# Nanobody substitutions against a tetratricopeptide repeat protein

The target is a tetratricopeptide repeat protein from Pseudomonadota: MLWLALLASQAAPSSPCQYDRARLLALDQNAFDQDMTGGWRKLEEDGCEAEAADLVRDWRVAHNARDSILFWHEGQLRADLGQTEKAIALFRQSYKSVKQDHGMGWNFYVDGTIAFLRRDHAAFDAAKTKLAALPRPANFTFEGPDGKPVPVKWPLNMNVLEGLSRCWDKSYKIAYACATPLMRIKAPDPK

The starting nanobody, numbered sequentially along its chain, is: QWQLVESGGGLVQAGGSLRLSCTASGFTVSTLAMGWYRQTAGNEREWVALINIFGITIYADSVKGRFTISRDNAKNTVYLQMNSLKPEDTAVYYCTAPKIRLEVGVGYYYWGQGTPVTVSS

Computed backbone of the complex, before any changes:
């Protein structure tokens, strides 16, 4: 039974946030989620965060996809929109088993992010401390989108938690943007 | 296409000042986080300063209090004002426009050609 009050509160979508839903839902996961110029990211780039969040949810449901990163990205969009309890629920679905995480500290990063949203300084500091204590794997390198190794700072995602700490009194949207893009990458070769 | 052009580097005595400029074409500097990196000979790039799309500025500890990043949207230009320069600030300085969500730390970056800064003792 659908309530008339719910139907009456819907606003028409804005023209700048229209998209080809059938095309985007037909994308494979890499094209949908990892293409920095397409998929749901294009909607976010255009300022259409609510539509992007709904699209990530709809893509997950349409594909019966359970990948941690999709729950994470949907959760981030919800957090940006101020939908804090929805974001936390989605972030909890992004946890990895010990085997899936393989010592990369994902769950500590998730814990820290949830603690930020709950304004729990003690839980946040504990998550940061646990993440900072992770041993760096020998010969650790990270593969970039072009398939080439990229030297990155260890531990992964500490730059984001440092940003959240730096901008503690801000919304998630603003505080996430306080992260440094700190990757040690080589300059392009001179011509 | 997207271009970043740095300028304003040069030779300066320790304690001096320089102002670096980074002019963008093909995109608007206010729509992306903009940053400065520096590279000494043989070393990887290290982060120096960032200004995000909300205007929040963030600095590496080694330059905090001495360097100021700013943005002039009318000129589509980002600046790095460098005061109280030290010999260890000698590097090639690069402007960059990193992309998007950073959890695994690699987006595509747009880089200028770099502008060399030499600080003599």
């Amino acid at each position: 039974m659908l309530w008339l009050a719910l139907l009456a509160s819907q606003a028409a979508p804005s023209s700048p946030c229209q998209y080809d839903r059938a095309r985007l839902l037909a994308l494979d996961q890499n094209a949908f989620d990892q293409d920095m110029t397409g998929g749901w990211r294009k909607l976010e780039e255009d300022g259409c965060e609510a539509e992007a969040a709904d699209l990530v949810r709809d893509w997950r449901v349409a594909h019966n996809a359970r990948d941690s990163i999709l729950f994470w990205h949907e959760g981030q969009l919800r957090a940006d929109l101020g939908q804090t309890e929805k974001a936390i629920a989605l972030f909890r679905q992004s946890y990895k088993s010990v085997k899936q995480d393989h010592g990369m500290g994902w769950n500590f990063y998730v814990d820290g992010t949830i603690a930020f949203l709950r304004r729990d300084h003690a839980a946040f500091d504990a998550a940061k401390t646990k993440l900072a204590a992770l041993p760096r794997p020998a010969n650790f390198t990270f593969e970039g989108p072009d398939g080439k190794p990229v030297p990155v700072k260890w531990p992964l995602n500490m730059n984001v938690l440092e940003g959240l700490s730096r901008c503690w009194d801000k919304s998630y949207k603003i505080a996430y943007a306080c992260a440094t893009p700190l990757m040690r990458i080589k300059a392009p070769d001179p011509k | 296409q997207w271009q970043l052009v740095e300028s304003g580097g040069g030779l300066v005595q320790a304690g001096g000042s320089l102002r670096l400029s980074c002019t963008a074409s093909g995109f608007t500097v206010s729509t992306l986080a903009m940053g400065w990196y520096r590279q000494t000979a043989g070393n990887e790039r290290e982060w120096v300063a960032l200004i995000n799309i909300f205007g929040i500025t963030i600095y590496a500890d080694s330059v905090k209090g001495r360097f100021t990043i700013s943005r002039d949207n009318a000129k589509n230009t980002v600046y790095l004002q460098m005061n109280s320069l030290k010999p260890e600030d000698t590097a090639v300085y690069y402007c960059t426009a990193p992309k998007i969500r950073l959890e695994v730390g690699v987006g595509y970056y747009y880089w200028g050609q770099g502008t060399p800064v030499t600080v003599s003792s």

All structures and binding effects here are computed predictions, not measurements.

## Round 1: L50→Y

Binder L50, in CDR2, becomes tyrosine. The starting design cannot be placed reliably on the target, so the leucine's contacts are unknown.

L50→Y is predicted to make the binder less sticky, and the start remains the incumbent. The variant's pose is also uncertain, leaving no contacts to explain the drop.

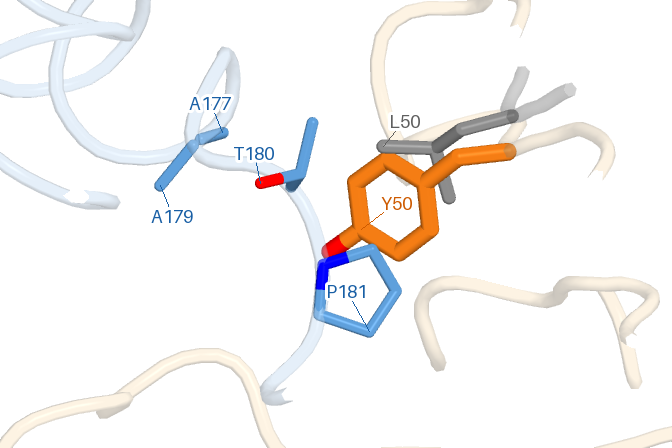
L50→Y, with the old side chain gray, the new one orange, and target A177, A179, T180 and P181 blue. Each close-up shows one of several predicted models, with close polar atoms joined by dashes; only those that persist from model to model count as bonds in the text.

## Round 2: N52→T

N52, another CDR2 residue with unresolved contacts, trades its amide for threonine's hydroxyl and methyl groups.

In the model, this variant looks like a worse binder than the incumbent and is dropped. Without a dependable pose, the cause stays open.

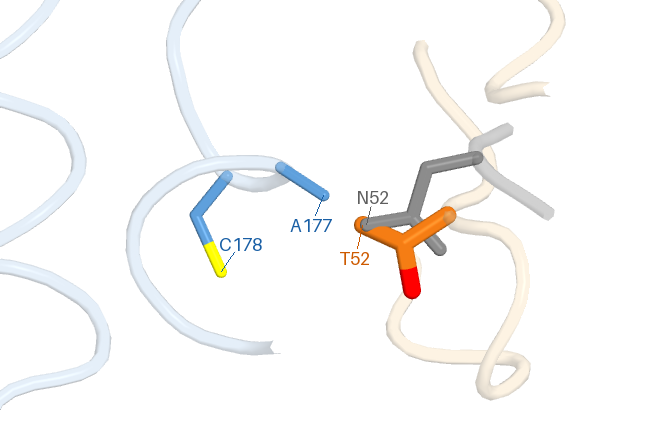
N52→T beside target A177 and C178.

## Round 3: I58→W, V104→H and V106→W

Aromatic rings replace I58 in CDR2 and V104 and V106 in CDR3, none of which has known partners yet.

The predicted verdict: destabilizing for binding, so the incumbent stays. The pose remains unsettled, and no single substitution can be blamed.

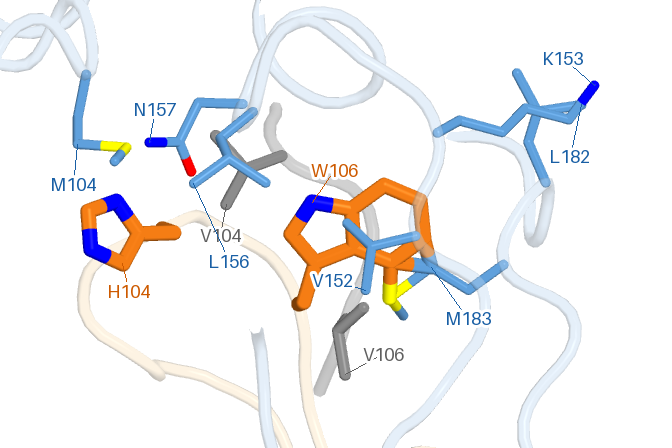
V106→W and V104→H near target L156, N157, L182 and M183, with the old binder laid onto the new pose.

## Round 4: L50→I

L50, its contacts still undefined, becomes isoleucine, which is the same size but branches closer to the backbone.

L50→I renders the modelled binder stickier and is carried forward. A clear pose emerges, with I50 against target loop residues T180 and P181. Isoleucine's shape probably fits this surface better than leucine's or tyrosine's.

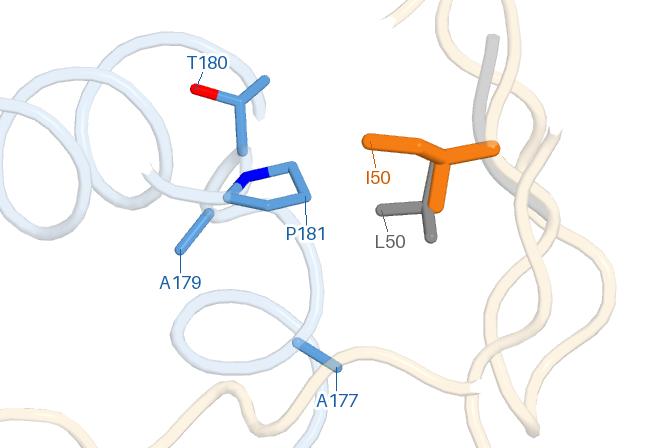
L50→I beside target A177, A179, T180 and P181.

## Round 5: F54→L, R101→N and V104→N

In CDR2, F54 rests on target K173, I174 and A177. In CDR3, R101 forms salt bridges with target E44 and D80, hydrogen-bonds to Q76 and touches Y176, while binder V104 meets target H73. F54 becomes leucine and the others asparagine.

The computed variant looks like a far worse binder and is discarded. It has no reliable pose. Losing the ring, the charge or the valine's packing could each contribute.

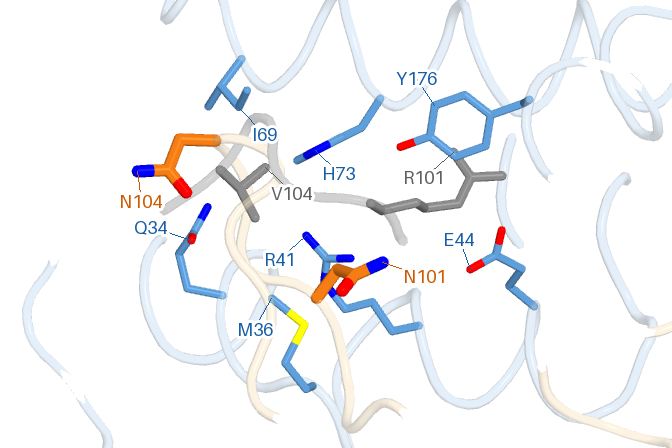
V104→N and R101→N, laid onto the earlier pose, near target E44, H73 and Y176.

## Round 6: T31→K, P98→N and Y109→L

T31 in CDR1, which has no consistent target partner, becomes lysine. In CDR3, P98, against target P181, becomes asparagine, and binder Y109, against target I185, becomes leucine.

The computed verdict: stabilizing for binding, and all three join the incumbent. None of the new residues holds a steady target contact, so contacts do not explain the gain, and the credit belongs to the set.

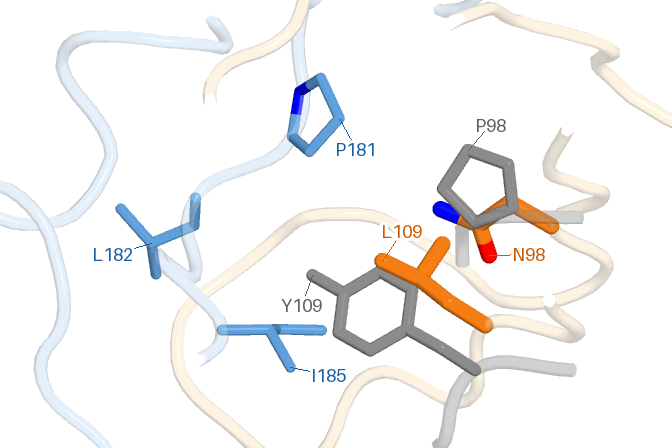
Binder Y109→L and P98→N near target P181, L182 and I185.

## Round 7: I58→T

I58 in CDR2 lies against target R166 and C178. Threonine keeps its branching but is smaller and polar.

I58→T is expected to leave the binder far less sticky, so isoleucine stays. The pose becomes uncertain, suggesting that nonpolar packing on these helical residues helps anchor the nanobody.

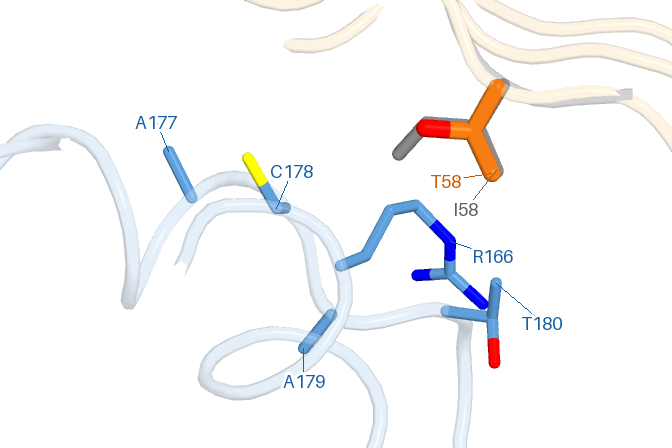
I58→T, laid onto the earlier pose, near target R166, C178 and T180.

## Round 8: K99→N

K99 in CDR3 forms a salt bridge with target E45. Asparagine removes its charge.

The modelled variant looks neither better nor worse than the incumbent, which is retained. N99 has no lasting contact, but binder V104 now meets target L182, and binder V106 meets target R41. The bridge may be worth little, or the new packing may offset its loss.

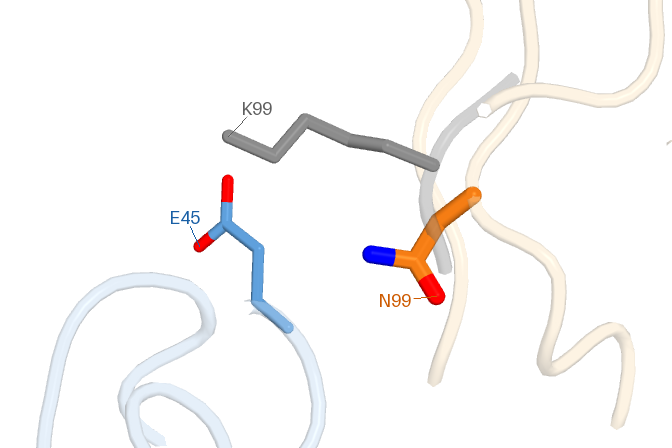
K99→N beside target E45.

## Round 9: R101→W

Tryptophan replaces CDR3's R101, which pairs with target E44 and D80 and lies along W40, Q76 and Y176.

The prediction: destabilizing for binding, so arginine stays. W101 settles on target M36 instead. Binder E103 loses its hydrogen bonds to target Q76, Y109 and Y176 and meets I69, while binder L109 reaches target R184. The added packing apparently cannot replace the lost polar network.

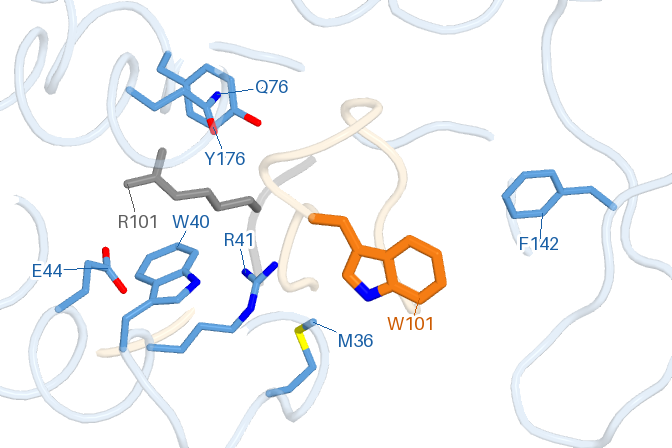
R101→W among target M36, W40, E44, Q76 and Y176.

## Round 10: F54→V, R101→D and G107→Y

F54, on target K173, I174 and A177, shrinks to valine. R101, paired with target E44 and D80, becomes aspartate. G107 in CDR3, which grazes target M183, becomes tyrosine.

Together these render the binder far less sticky in the model, and none is kept. No trustworthy pose remains. An acid facing the target's acids is a plausible cause, though its effect is not isolated.

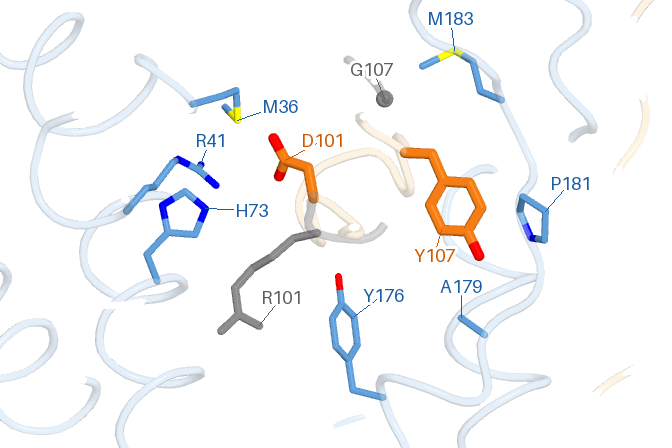
R101→D and G107→Y near target M36, R41, Y176 and M183.

## Round 11: N52→D, F54→T and Y108→R

N52, hydrogen-bonded to the backbone of target A177, becomes aspartate. F54, covering target K173, I174 and A177, becomes threonine. Y108 in CDR3, against target P145, becomes arginine.

This variant is predicted to be a much worse binder and is set aside. It cannot be placed with confidence, perhaps because neighboring CDR2 contacts are disturbed together, although Y108→R may also matter.

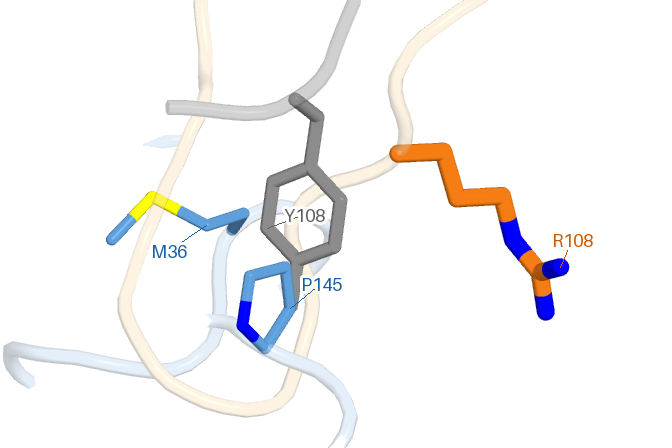
Y108→R, laid onto the earlier pose, near target M36 and P145.

## Round 12: V106→K

V106 in CDR3 only brushes target M183. Lysine brings length and a positive charge.

The modelled verdict: stabilizing for binding, making this the new incumbent. K106 merely skims target M36, so the contacts offer little explanation. A flexible, charged side chain may suit a lightly engaged position better than a hydrophobic one.

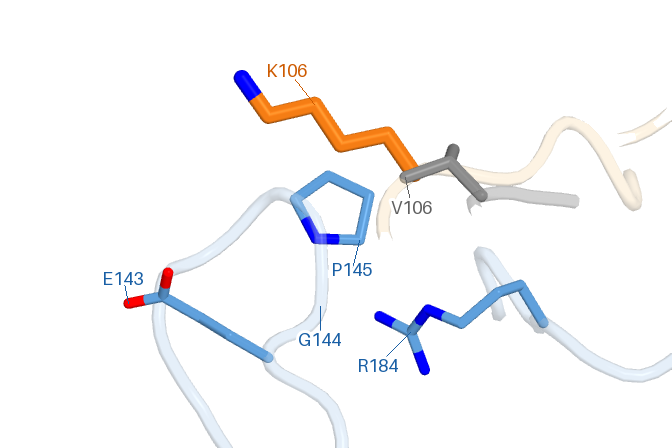
V106→K near target E143, G144, P145 and R184.

## Round 13: I58→F

I58, still against target R166 and C178, becomes the larger, flatter phenylalanine.

I58→F lowers predicted stickiness and is not kept. F58 reaches the same residues, but binder I56 loses target C178. Elsewhere, binder N98 gains target P181 and binder W111 gains target K186. Taken with the threonine result, this suggests a site suited to a medium-sized aliphatic group.

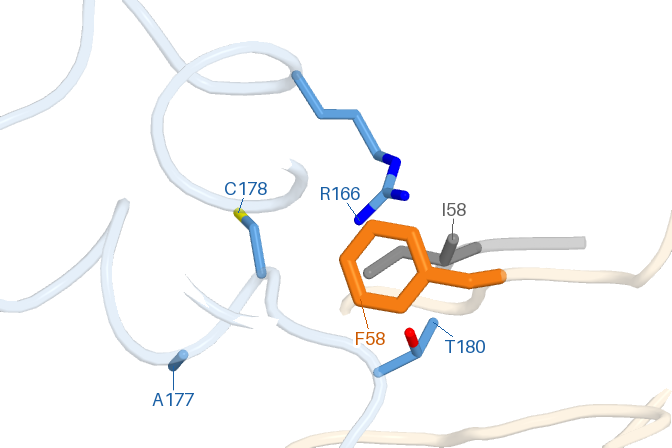
I58→F beside target R166, A177, C178 and T180.

## Round 14: N52→W

N52 nestles against target A177 and hydrogen-bonds to its backbone. Tryptophan puts a bulky ring system in its place.

In the prediction, the variant looks like a far worse binder, and the incumbent stands. The pose is no longer well defined. Since the small threonine also fared worse, the amide's hydrogen-bonding geometry probably matters as well as its size.

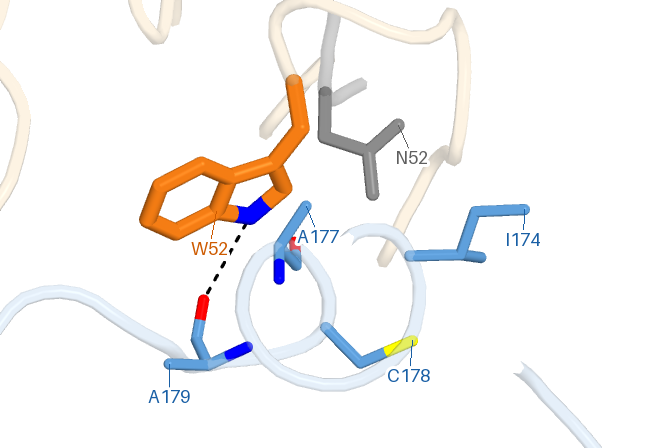
N52→W beside target I174, A177, C178 and A179.

## Round 15: I100→G

I100 in CDR3 makes only glancing contact with target Y176. Glycine removes the side chain altogether.

The predicted verdict: strongly stabilizing for binding, and the variant becomes the incumbent. G100 itself hardly reaches target M36. However, binder Y37 now hydrogen-bonds to the backbone of target P181, binder N98 rests on that proline, and the backbone of binder L102 bonds to target N159. Binder L109 and W111 let go of target I185, and W111 also leaves target P188. Glycine's small size and flexibility may let CDR3 settle more favorably.

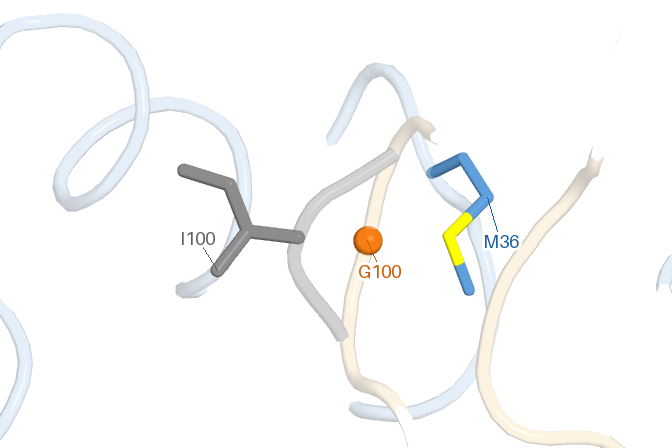
I100→G beside target M36.

## Round 16: G100→S, E103→D and K106→V

In CDR3, G100, grazing target M36, becomes serine. E103, which hydrogen-bonds to target W72, Q76, Y109 and Y176, shortens to aspartate. K106, touching target I69 and bonding through its own backbone to target R41, reverts to valine.

The trio is predicted to make the binder far less sticky and is dropped. S100 still skims target M36, D103 forms a salt bridge with target R41, and V106 meets target F142. Binder Y37 and N98 lose target P181, while binder I56 and Y110 gain target C167 and P190, respectively. Aspartate may be too short for glutamate's hydrogen bonds, but the substitutions cannot be judged separately.

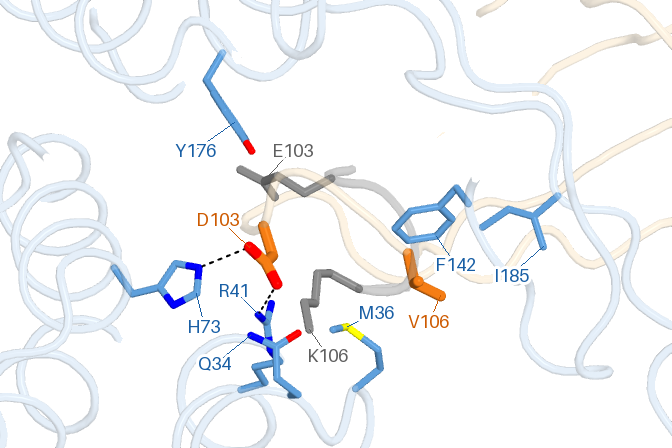
E103→D and K106→V near target R41, F142 and Y176, with the old binder laid onto the new pose.

## The top design: T31→K, L50→I, P98→N, I100→G, V106→K and Y109→L

The round 15 variant ranks highest and is predicted to bind far better than the start: QWQLVESGGGLVQAGGSLRLSCTASGFTVSKLAMGWYRQTAGNEREWVAIINIFGITIYADSVKGRFTISRDNAKNTVYLQMNSLKPEDTAVYYCTANKGRLEVGKGYLYWGQGTPVTVSS

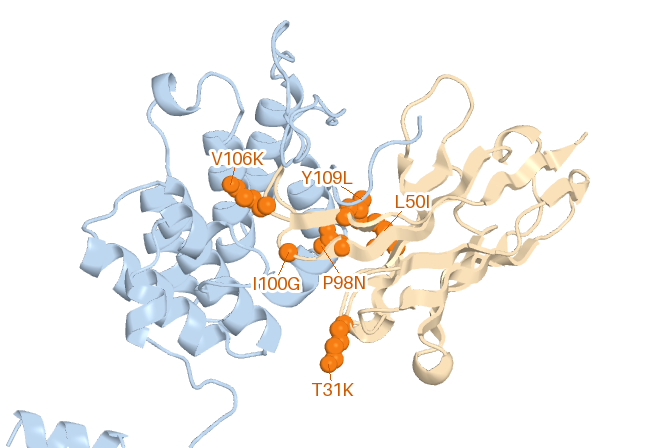
The final complex, with the target pale blue, the binder pale orange, and side chains that differ from the start as orange spheres.

## What this target wants from a binder

In CDR2, the predictions favor closely fitted side chains: isoleucine at 50 against target T180, isoleucine at 58 against target R166 and C178, and asparagine at 52 bonding to the backbone of target A177. Binder F54 covers target K173, I174 and A177 and looks worth keeping, though it was only changed alongside other residues.

In CDR3, they favor arginine at 101 for target E44 and D80. Glutamate at 103 appears to suit target W72, Q76, Y109 and Y176, although it too was never changed alone. Glycine at 100 and lysine at 106 are preferred over the original hydrophobic residues, while the salt bridge from binder K99 seems dispensable. Binder K31, N98 and L109 are supported only as a group.

The predictions argue against aromatic bulk at binder positions 50, 52, 58 and 101, against threonine at 52 or 58, and against giving up the positive charge at 101.